Scientist: The target is an acylphosphatase from an unclassified Pseudoclavibacter: MGRARQVGRARQVGKGCASHPTPTGVFPDFRLGKHNVAMRRVNVIVAGTVQGVGYRFTTAQEAQRLGVSGWVRNLHDGRVEAELEGEEHQVDALLAWMSKGPPYAEVTASRVSERTPKGTEGFRVVR

The starting binder is a nanobody, numbered sequentially along its chain: DVQLQASGGGSVQAGGSLRLSCVASQNIDSFMYMGWYRQVPGSQRERVALILSDGPTYAGSVEGRFTISRDNAKNSIYLQMNNLKPEDSAVYYCRALGKGPYWGQGTQVTVSS

Predicted structure:
């Protein structure tokens, strides 16, 4: 009853017997159309002066404020990686914040890739 | 301070094609992503296509019919729209995400049945 909106999104599976419903591109079926909010998940990697400046912890604070789920971590090569999941406007707001970062951070490059939403709850700093 | 200039809208019959262009006032490599959104009066803007680091992504309603591309030398992105349908009629907006969201002015696409 109350959980249908968070279980991922489906286009109506074709229902034709023309294909076994293969798991490639599973598309949740929203029978009543009550879920108008699209969930988005992205992977983002930022480069520049992004470690040792409080970037991960301030990203987590901002994610919590915006209602974005996921995680953030330092990469061994000096970059920061995150995965962000939420409503499109929430994810975009956090991405825009991440392009700036906290004081003394300097983001010189970024990469954003789409991911399938996973239903992640909460936002963590990962080691 | 970032300007996005969209163009290429117009009127076509169903089944026709249009190509939208968006020119940015700065190097488009500096954005986190760019894309196209559209809006029908009385509705929210909806995502049509984004061009991300690992390639394009599309709304399901346009996949297979629309192609987003970029030309970094011209600081531009494009939306090739084929096999247009009346439900594609909307104002189309170019968007870039950098240090904040940036929007172009809209360009009207009208598809007649």
């Amino acid at each position: 009853m109350g959980r249908a909106r968070q279980v991922g999104r489906a286009r109506q599976v074709g229902k034709g017997c023309a294909s076994h419903p293969t798991p490639t591109g599973v598309f949740p079926d929203f029978r009543l159309g009550k879920h108008n909010v699209a969930m988005r998940r992205v992977n983002v990697i930022v480069a520049g002066t992004v470690q040792g400046v409080g970037y991960r912890f301030t990203t987590a604070q901002e994610a919590q404020r915006l209602g974005v789920s996921g995680w953030v971590r330092n990469l061994h090569d000096g970059r920061v990686e995150a995965e962000l999941e939420g409503e499109e406007h929430q994810v975009d707001a956090l991405l825009a914040w991440m392009s700036k970062g906290p004081p003394y951070a300097e983001v010189t490059a970024s990469r954003v890739s789409e991911r399938t939403p996973k239903g992640t709850e909460g936002f963590r700093v990962v080691r | 301070d970032v300007q996005l200039q969209a163009s290429g809208g117009g009127s076509v019959q169903a089944g026709g094609s249009l190509r939208l262009s968006c020119v940015a006032s700065q190097n488009i490599d500096s954005f986190m992503y760019m894309g196209w959104y559209r809006q029908v009066p009385g509705s929210q803007r909806e995502r049509v296509a984004l061009i991300l680091s690992d390639g394009p992504t599309y709304a399901g309603s346009v996949e297979g019919r629309f192609t987003i591309s970029r030309d970094n030398a011209k600081n531009s992105i494009y939306l090739q729209m084929n096999n247009l349908k009346p439900e594609d009629s909307a104002v189309y907006y170019c968007r870039a995400l950098g240090k904040g969201p940036y929007w172009g002015q809209g360009t009207q696409v009208t598809v007649s049945s």

Where does it sit?

Colleague: Against a helical stretch of the target, from Glu88 to Lys100, and the strands beside it, which carry Arg40, Val44 and Ser110 to Glu114. Every structure, and every gain, loss or tie, is a computed estimate rather than a measurement. Each round is compared with the current lead, initially the starting design.

Scientist: Were the binder to carry R95W, how would it fare?

Colleague: Likely far worse. The binder's Arg95, in CDR3, forms a salt bridge with the target's Asp92. Tryptophan is bulky and cannot supply that charge, and the model finds no reliable placement for the variant.

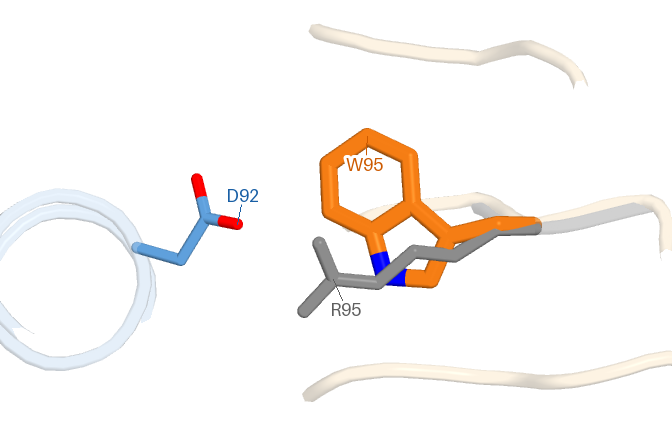
R95W near the target's Asp92, with the old side chain gray, the new one orange and target residues blue. These views use one predicted model apiece and draw its polar contacts as dashes; the text goes by what most predictions agree on, which may be fewer bonds.

Scientist: If we introduce R95T, should we expect improvement?

Colleague: No, expect a decline. The short, neutral threonine makes no lasting contact with the target, and the binder shifts. With a large and a small replacement both losing, the salt bridge is probably what matters.

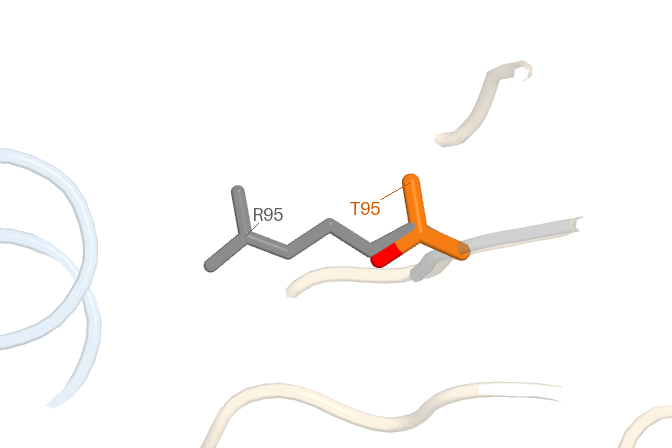
R95T, with no target residue close enough to be drawn.

Scientist: Does Y33T/T57V leave affinity intact?

Colleague: No, predicted affinity drops sharply. The binder's Tyr33, in CDR1, hydrogen-bonds to the target's Asp92, while its Thr57, in CDR2, only grazes the target's Glu114. The variant has no dependable pose, and this round cannot separate the two swaps.

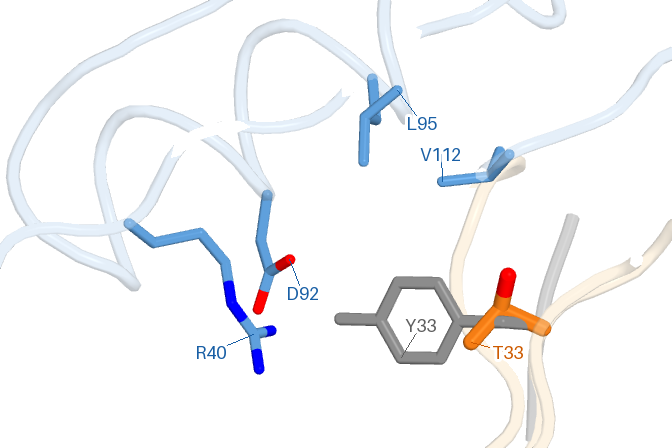
Y33T with the target's Arg40, Asp92, Leu95 and Val112.

Scientist: How would D54E/G100D fare?

Colleague: Likely far worse. The binder's Asp54, in CDR2, rests against the target's Ser113. Glutamate keeps that contact, adding a hydrogen bond to it and a salt bridge to the target's Arg115. In CDR3, Gly100 brushes the target's Ala96, whereas the new aspartate brushes the target's Lys100. The pose shifts, and the binder's Lys99 loses its backbone hydrogen bond to the target's Ser99. New bonds at one spot need not improve the whole interface.

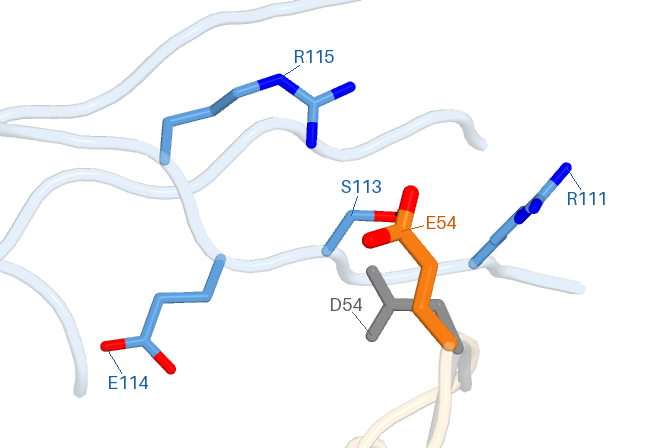
D54E with the target's Arg111, Ser113, Glu114 and Arg115.

Scientist: Should we expect D54H/L97Y to help?

Colleague: No, expect a steep decline. The binder's Leu97, in CDR3, lies against the target's Asp92 and Leu95. Tyrosine may crowd that helix, while histidine removes the negative charge beside the target's Ser113. The model cannot settle on a complex, and either swap could be responsible.

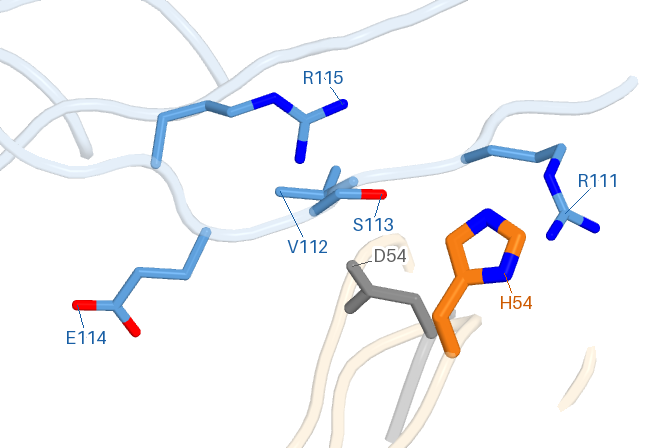
D54H beside the target's Arg111 to Arg115.

Scientist: Does affinity survive L97E?

Colleague: No, it is predicted to fall heavily, with no convincing pose left. Glutamate replaces a hydrophobic contact with the target's Leu95 by a negative charge beside the target's Asp92, so repulsion is a plausible cause.

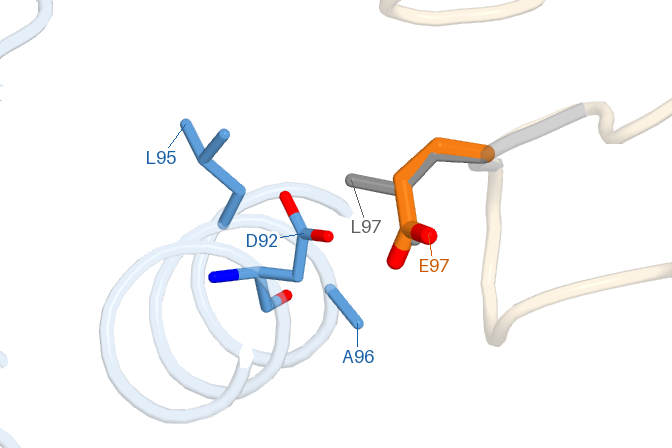
L97E with the target's Asp92, Leu95 and Ala96.

Scientist: Were the binder to carry S53L/L97R/G100R, how would it compare?

Colleague: Likely far worse, and its placement becomes uncertain. The binder's Ser53, in CDR2, leans on the target's Arg111 and makes two hydrogen bonds to the backbone of the target's Val112, one through its own backbone. Leucine lacks serine's hydroxyl, and two long, charged side chains enter CDR3 near the helix. No single swap can be blamed.

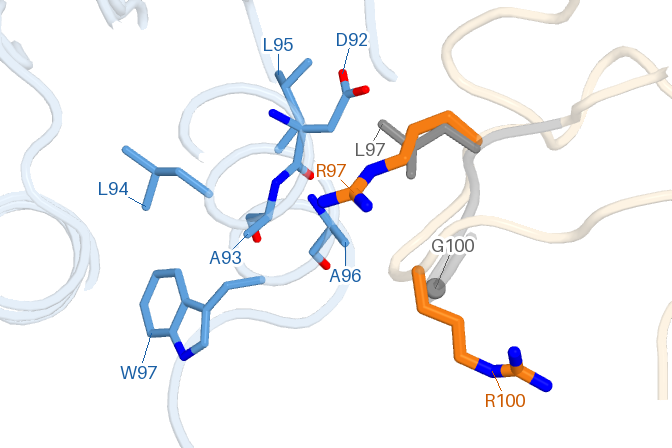
L97R and G100R beside the target's Asp92 to Trp97.

Scientist: If we introduce L52H/D54V, should the binder improve?

Colleague: No, expect a large decline. The binder's Leu52, in CDR2, nestles against the target's Val112 and Glu114. The pair makes that hydrophobic contact more polar and puts a nonpolar valine where aspartate meets the target's Ser113. Either might explain why no trustworthy pose emerges.

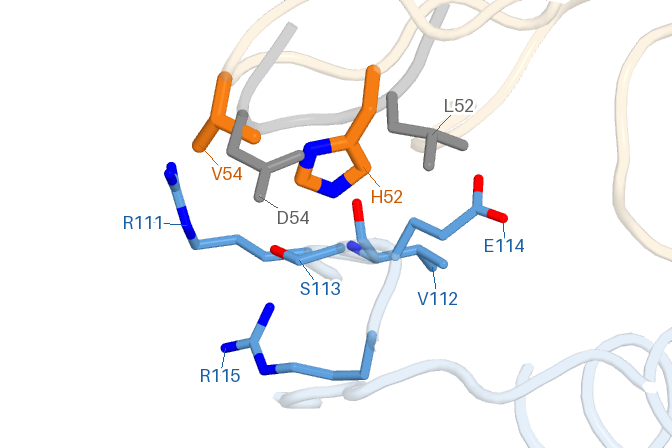
D54V and L52H beside the target's Arg111 to Arg115.

Scientist: Does D54L/K99L preserve affinity?

Colleague: No, computed affinity drops sharply. The binder's Lys99, in CDR3, touches the target's Lys100 and bonds through its backbone to the target's Ser99. Two charged residues become leucines, including the one facing the target's Ser113, and the binder no longer docks reliably. Their shares of the loss are unknown.

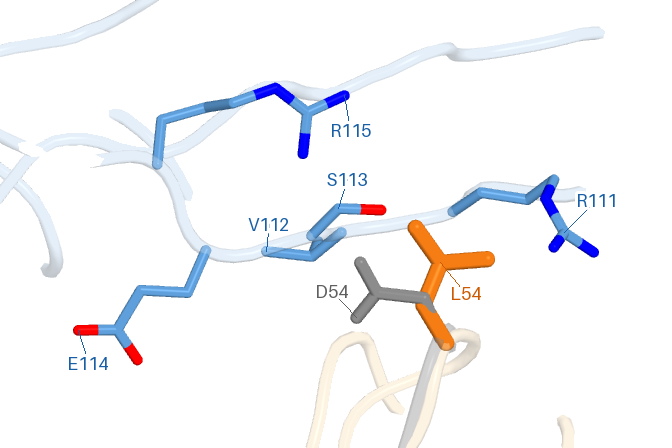
D54L beside the target's Arg111 to Arg115.

Scientist: How would L52G/K99E/P101V fare?

Colleague: Likely far worse, with no credible pose. Glycine removes the side chain covering the target's Val112, and glutamate reverses the charge next to the target's Lys100. The binder's Pro101, in CDR3, has no consistent contact to lose. The missing leucine is a reasonable suspect, but it is not isolated.

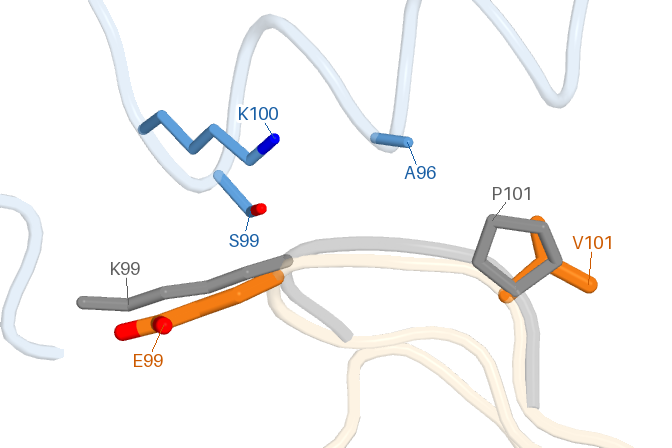
K99E and P101V with the target's Ala96, Ser99 and Lys100.

Scientist: Should we expect Y33T alone to improve things?

Colleague: No, expect a severe decline, again without a settled pose. Threonine has a hydroxyl, but it is probably too short to reach the target's Asp92 as tyrosine does. This swap suffices for a loss like that of Y33T/T57V.

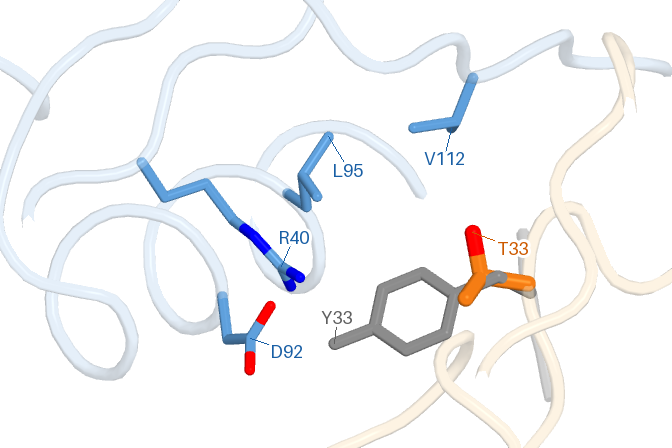
Y33T with the target's Arg40, Asp92, Leu95 and Val112.

Scientist: Does Y33F leave affinity intact?

Colleague: No, predicted affinity drops, though less than with threonine. Phenylalanine loses the hydrogen bond and only skims the target's Asp92 and Leu95. The binder's Lys99 also loses its backbone bond. Together the variants suggest that both the ring and its hydroxyl contribute.

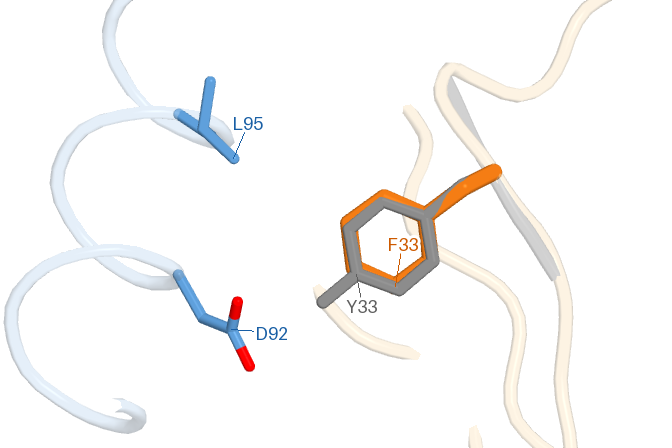
Y33F with the target's Asp92 and Leu95.

Scientist: Were the binder to carry G98V, how would it do?

Colleague: Likely far worse. The binder's Gly98, in CDR3, makes a backbone hydrogen bond to the target's Ser99, and with valine the model cannot place the binder reliably. Glycine allows backbone angles that valine resists, so the loop may need it for its shape.

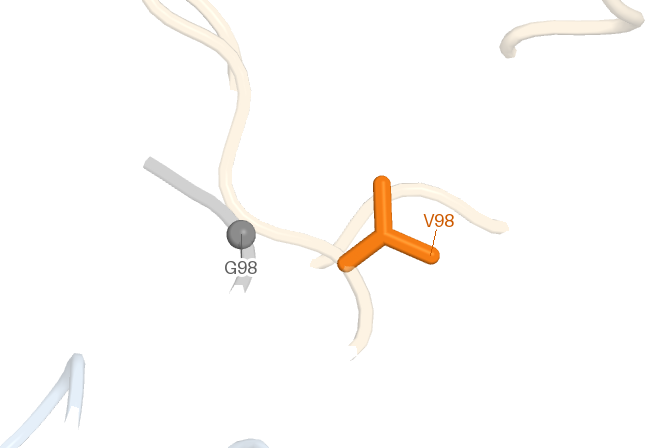
G98V, with no target residue near enough to be drawn.

Scientist: If we introduce L50I/P101V, should we expect improvement?

Colleague: Yes, improvement is expected, and this becomes the current lead. The binder's Leu50, in CDR2, grazes the target's Arg40, and isoleucine grazes the target's Glu114 as well. Valine lightly meets the target's Asp92, where proline has no regular contact. The binder's framework Tyr37 now also presses against the target's Glu88. The fit may be snugger, but neither swap can take sole credit.

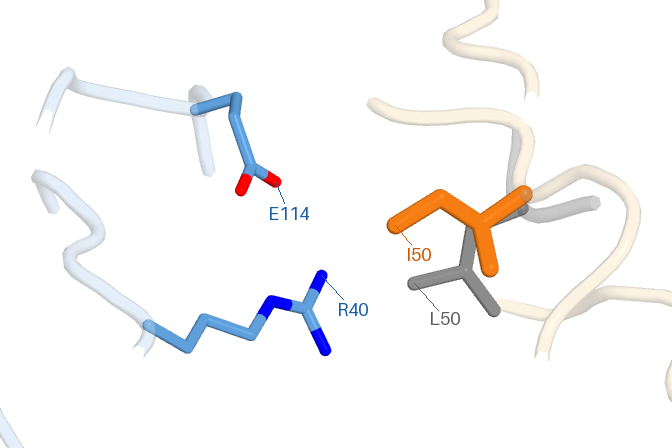
L50I with the target's Arg40 and Glu114.

Scientist: Does adding L97V keep affinity intact?

Colleague: Predicted affinity actually increases, so it joins the current lead. Valine stays against the target's Asp92 but gives up the target's Leu95, and the binder's Thr57 loses its packing against the target's Glu114. In exchange, the binder's Met32 reaches the target's Val44, and its Tyr33 rests against the target's Asp92. A smaller hydrophobic residue may let CDR1 settle closer.

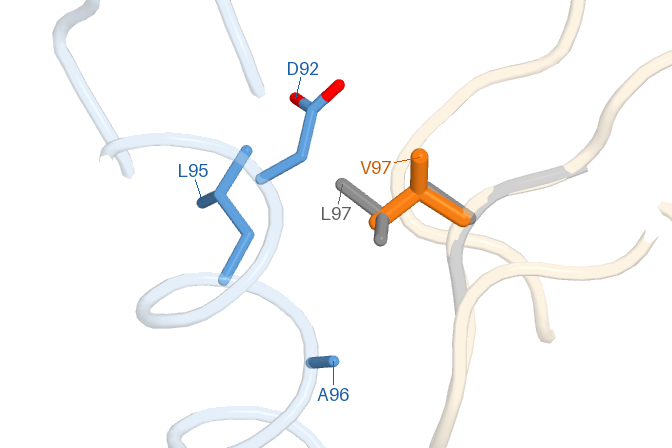
L97V with the target's Asp92, Leu95 and Ala96.

Scientist: How would I50L/G100R/V101I fare against the current lead?

Colleague: Likely better, and all three swaps carry forward. The binder's position 50 returns to leucine, brushing only the target's Arg40. Arginine, like the glycine before it, makes just faint contact with the target's Ala96. Isoleucine at 101 sits firmly against the target's Asp92, which valine only skims. That is the clearest contact gained, though its effect is not isolated.

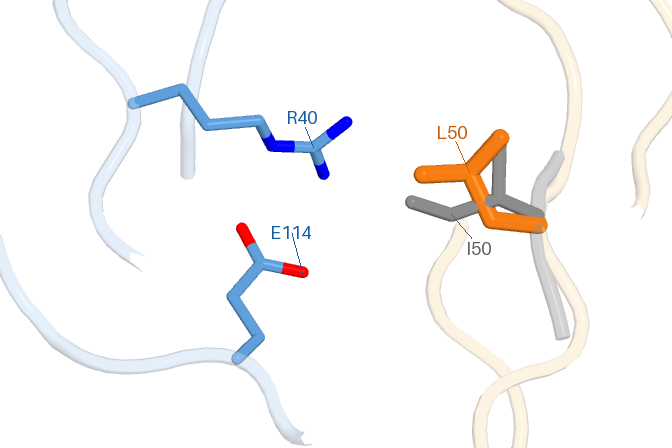
I50L with the target's Arg40 and Glu114.

Scientist: Should we expect D54I to improve on that?

Colleague: No, expect a large decline, so the current lead stands. Isoleucine lies against the target's Ser113 just as aspartate does, so the contacts don't explain the loss. Aspartate may support the CDR2 loop's shape or suit the target's nearby Arg111 and Arg115.

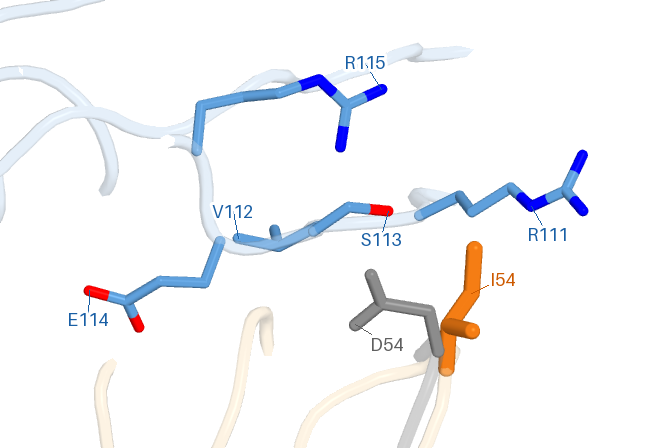
D54I beside the target's Arg111 to Arg115.

Scientist: Which design comes out best overall?

Colleague: The one carrying L97V/G100R/P101I relative to the start, which is predicted to be far better and has a confidently modelled interface: DVQLQASGGGSVQAGGSLRLSCVASQNIDSFMYMGWYRQVPGSQRERVALILSDGPTYAGSVEGRFTISRDNAKNSIYLQMNNLKPEDSAVYYCRAVGKRIYWGQGTQVTVSS

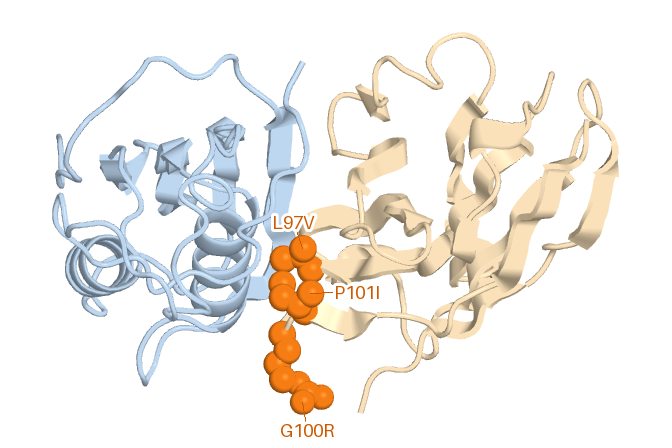
The final complex, with the target pale blue, the binder pale orange and side chains that differ from the start as orange spheres.

Scientist: So what does this target want from a binder?

Colleague: The predictions favor building around the target's Asp92. The binder offers it a positive charge from Arg95, a hydroxyl on an aromatic ring from Tyr33, and compact hydrophobic packing from Val97 and Ile101. Gly98 supplies a backbone bond to the target's Ser99.

Along the target's strand, they favor keeping the binder's hydrophobic Leu52, hydrogen-bonding Ser53 and acidic Asp54, though only the last is changed on its own. The binder's Met32 fills a largely hydrophobic patch around the target's Val44, Leu95, Met98 and Val112, and its Tyr37 bonds to the target's Glu88, but neither is varied.

In the binder, the predictions argue against losing the charge at 95, trimming the tyrosine at 33, placing an acid at 97, or putting a branched hydrophobic side chain at 54 or 98. They favor modest changes in CDR3 packing that leave the polar bonds to the target's Asp92 in place.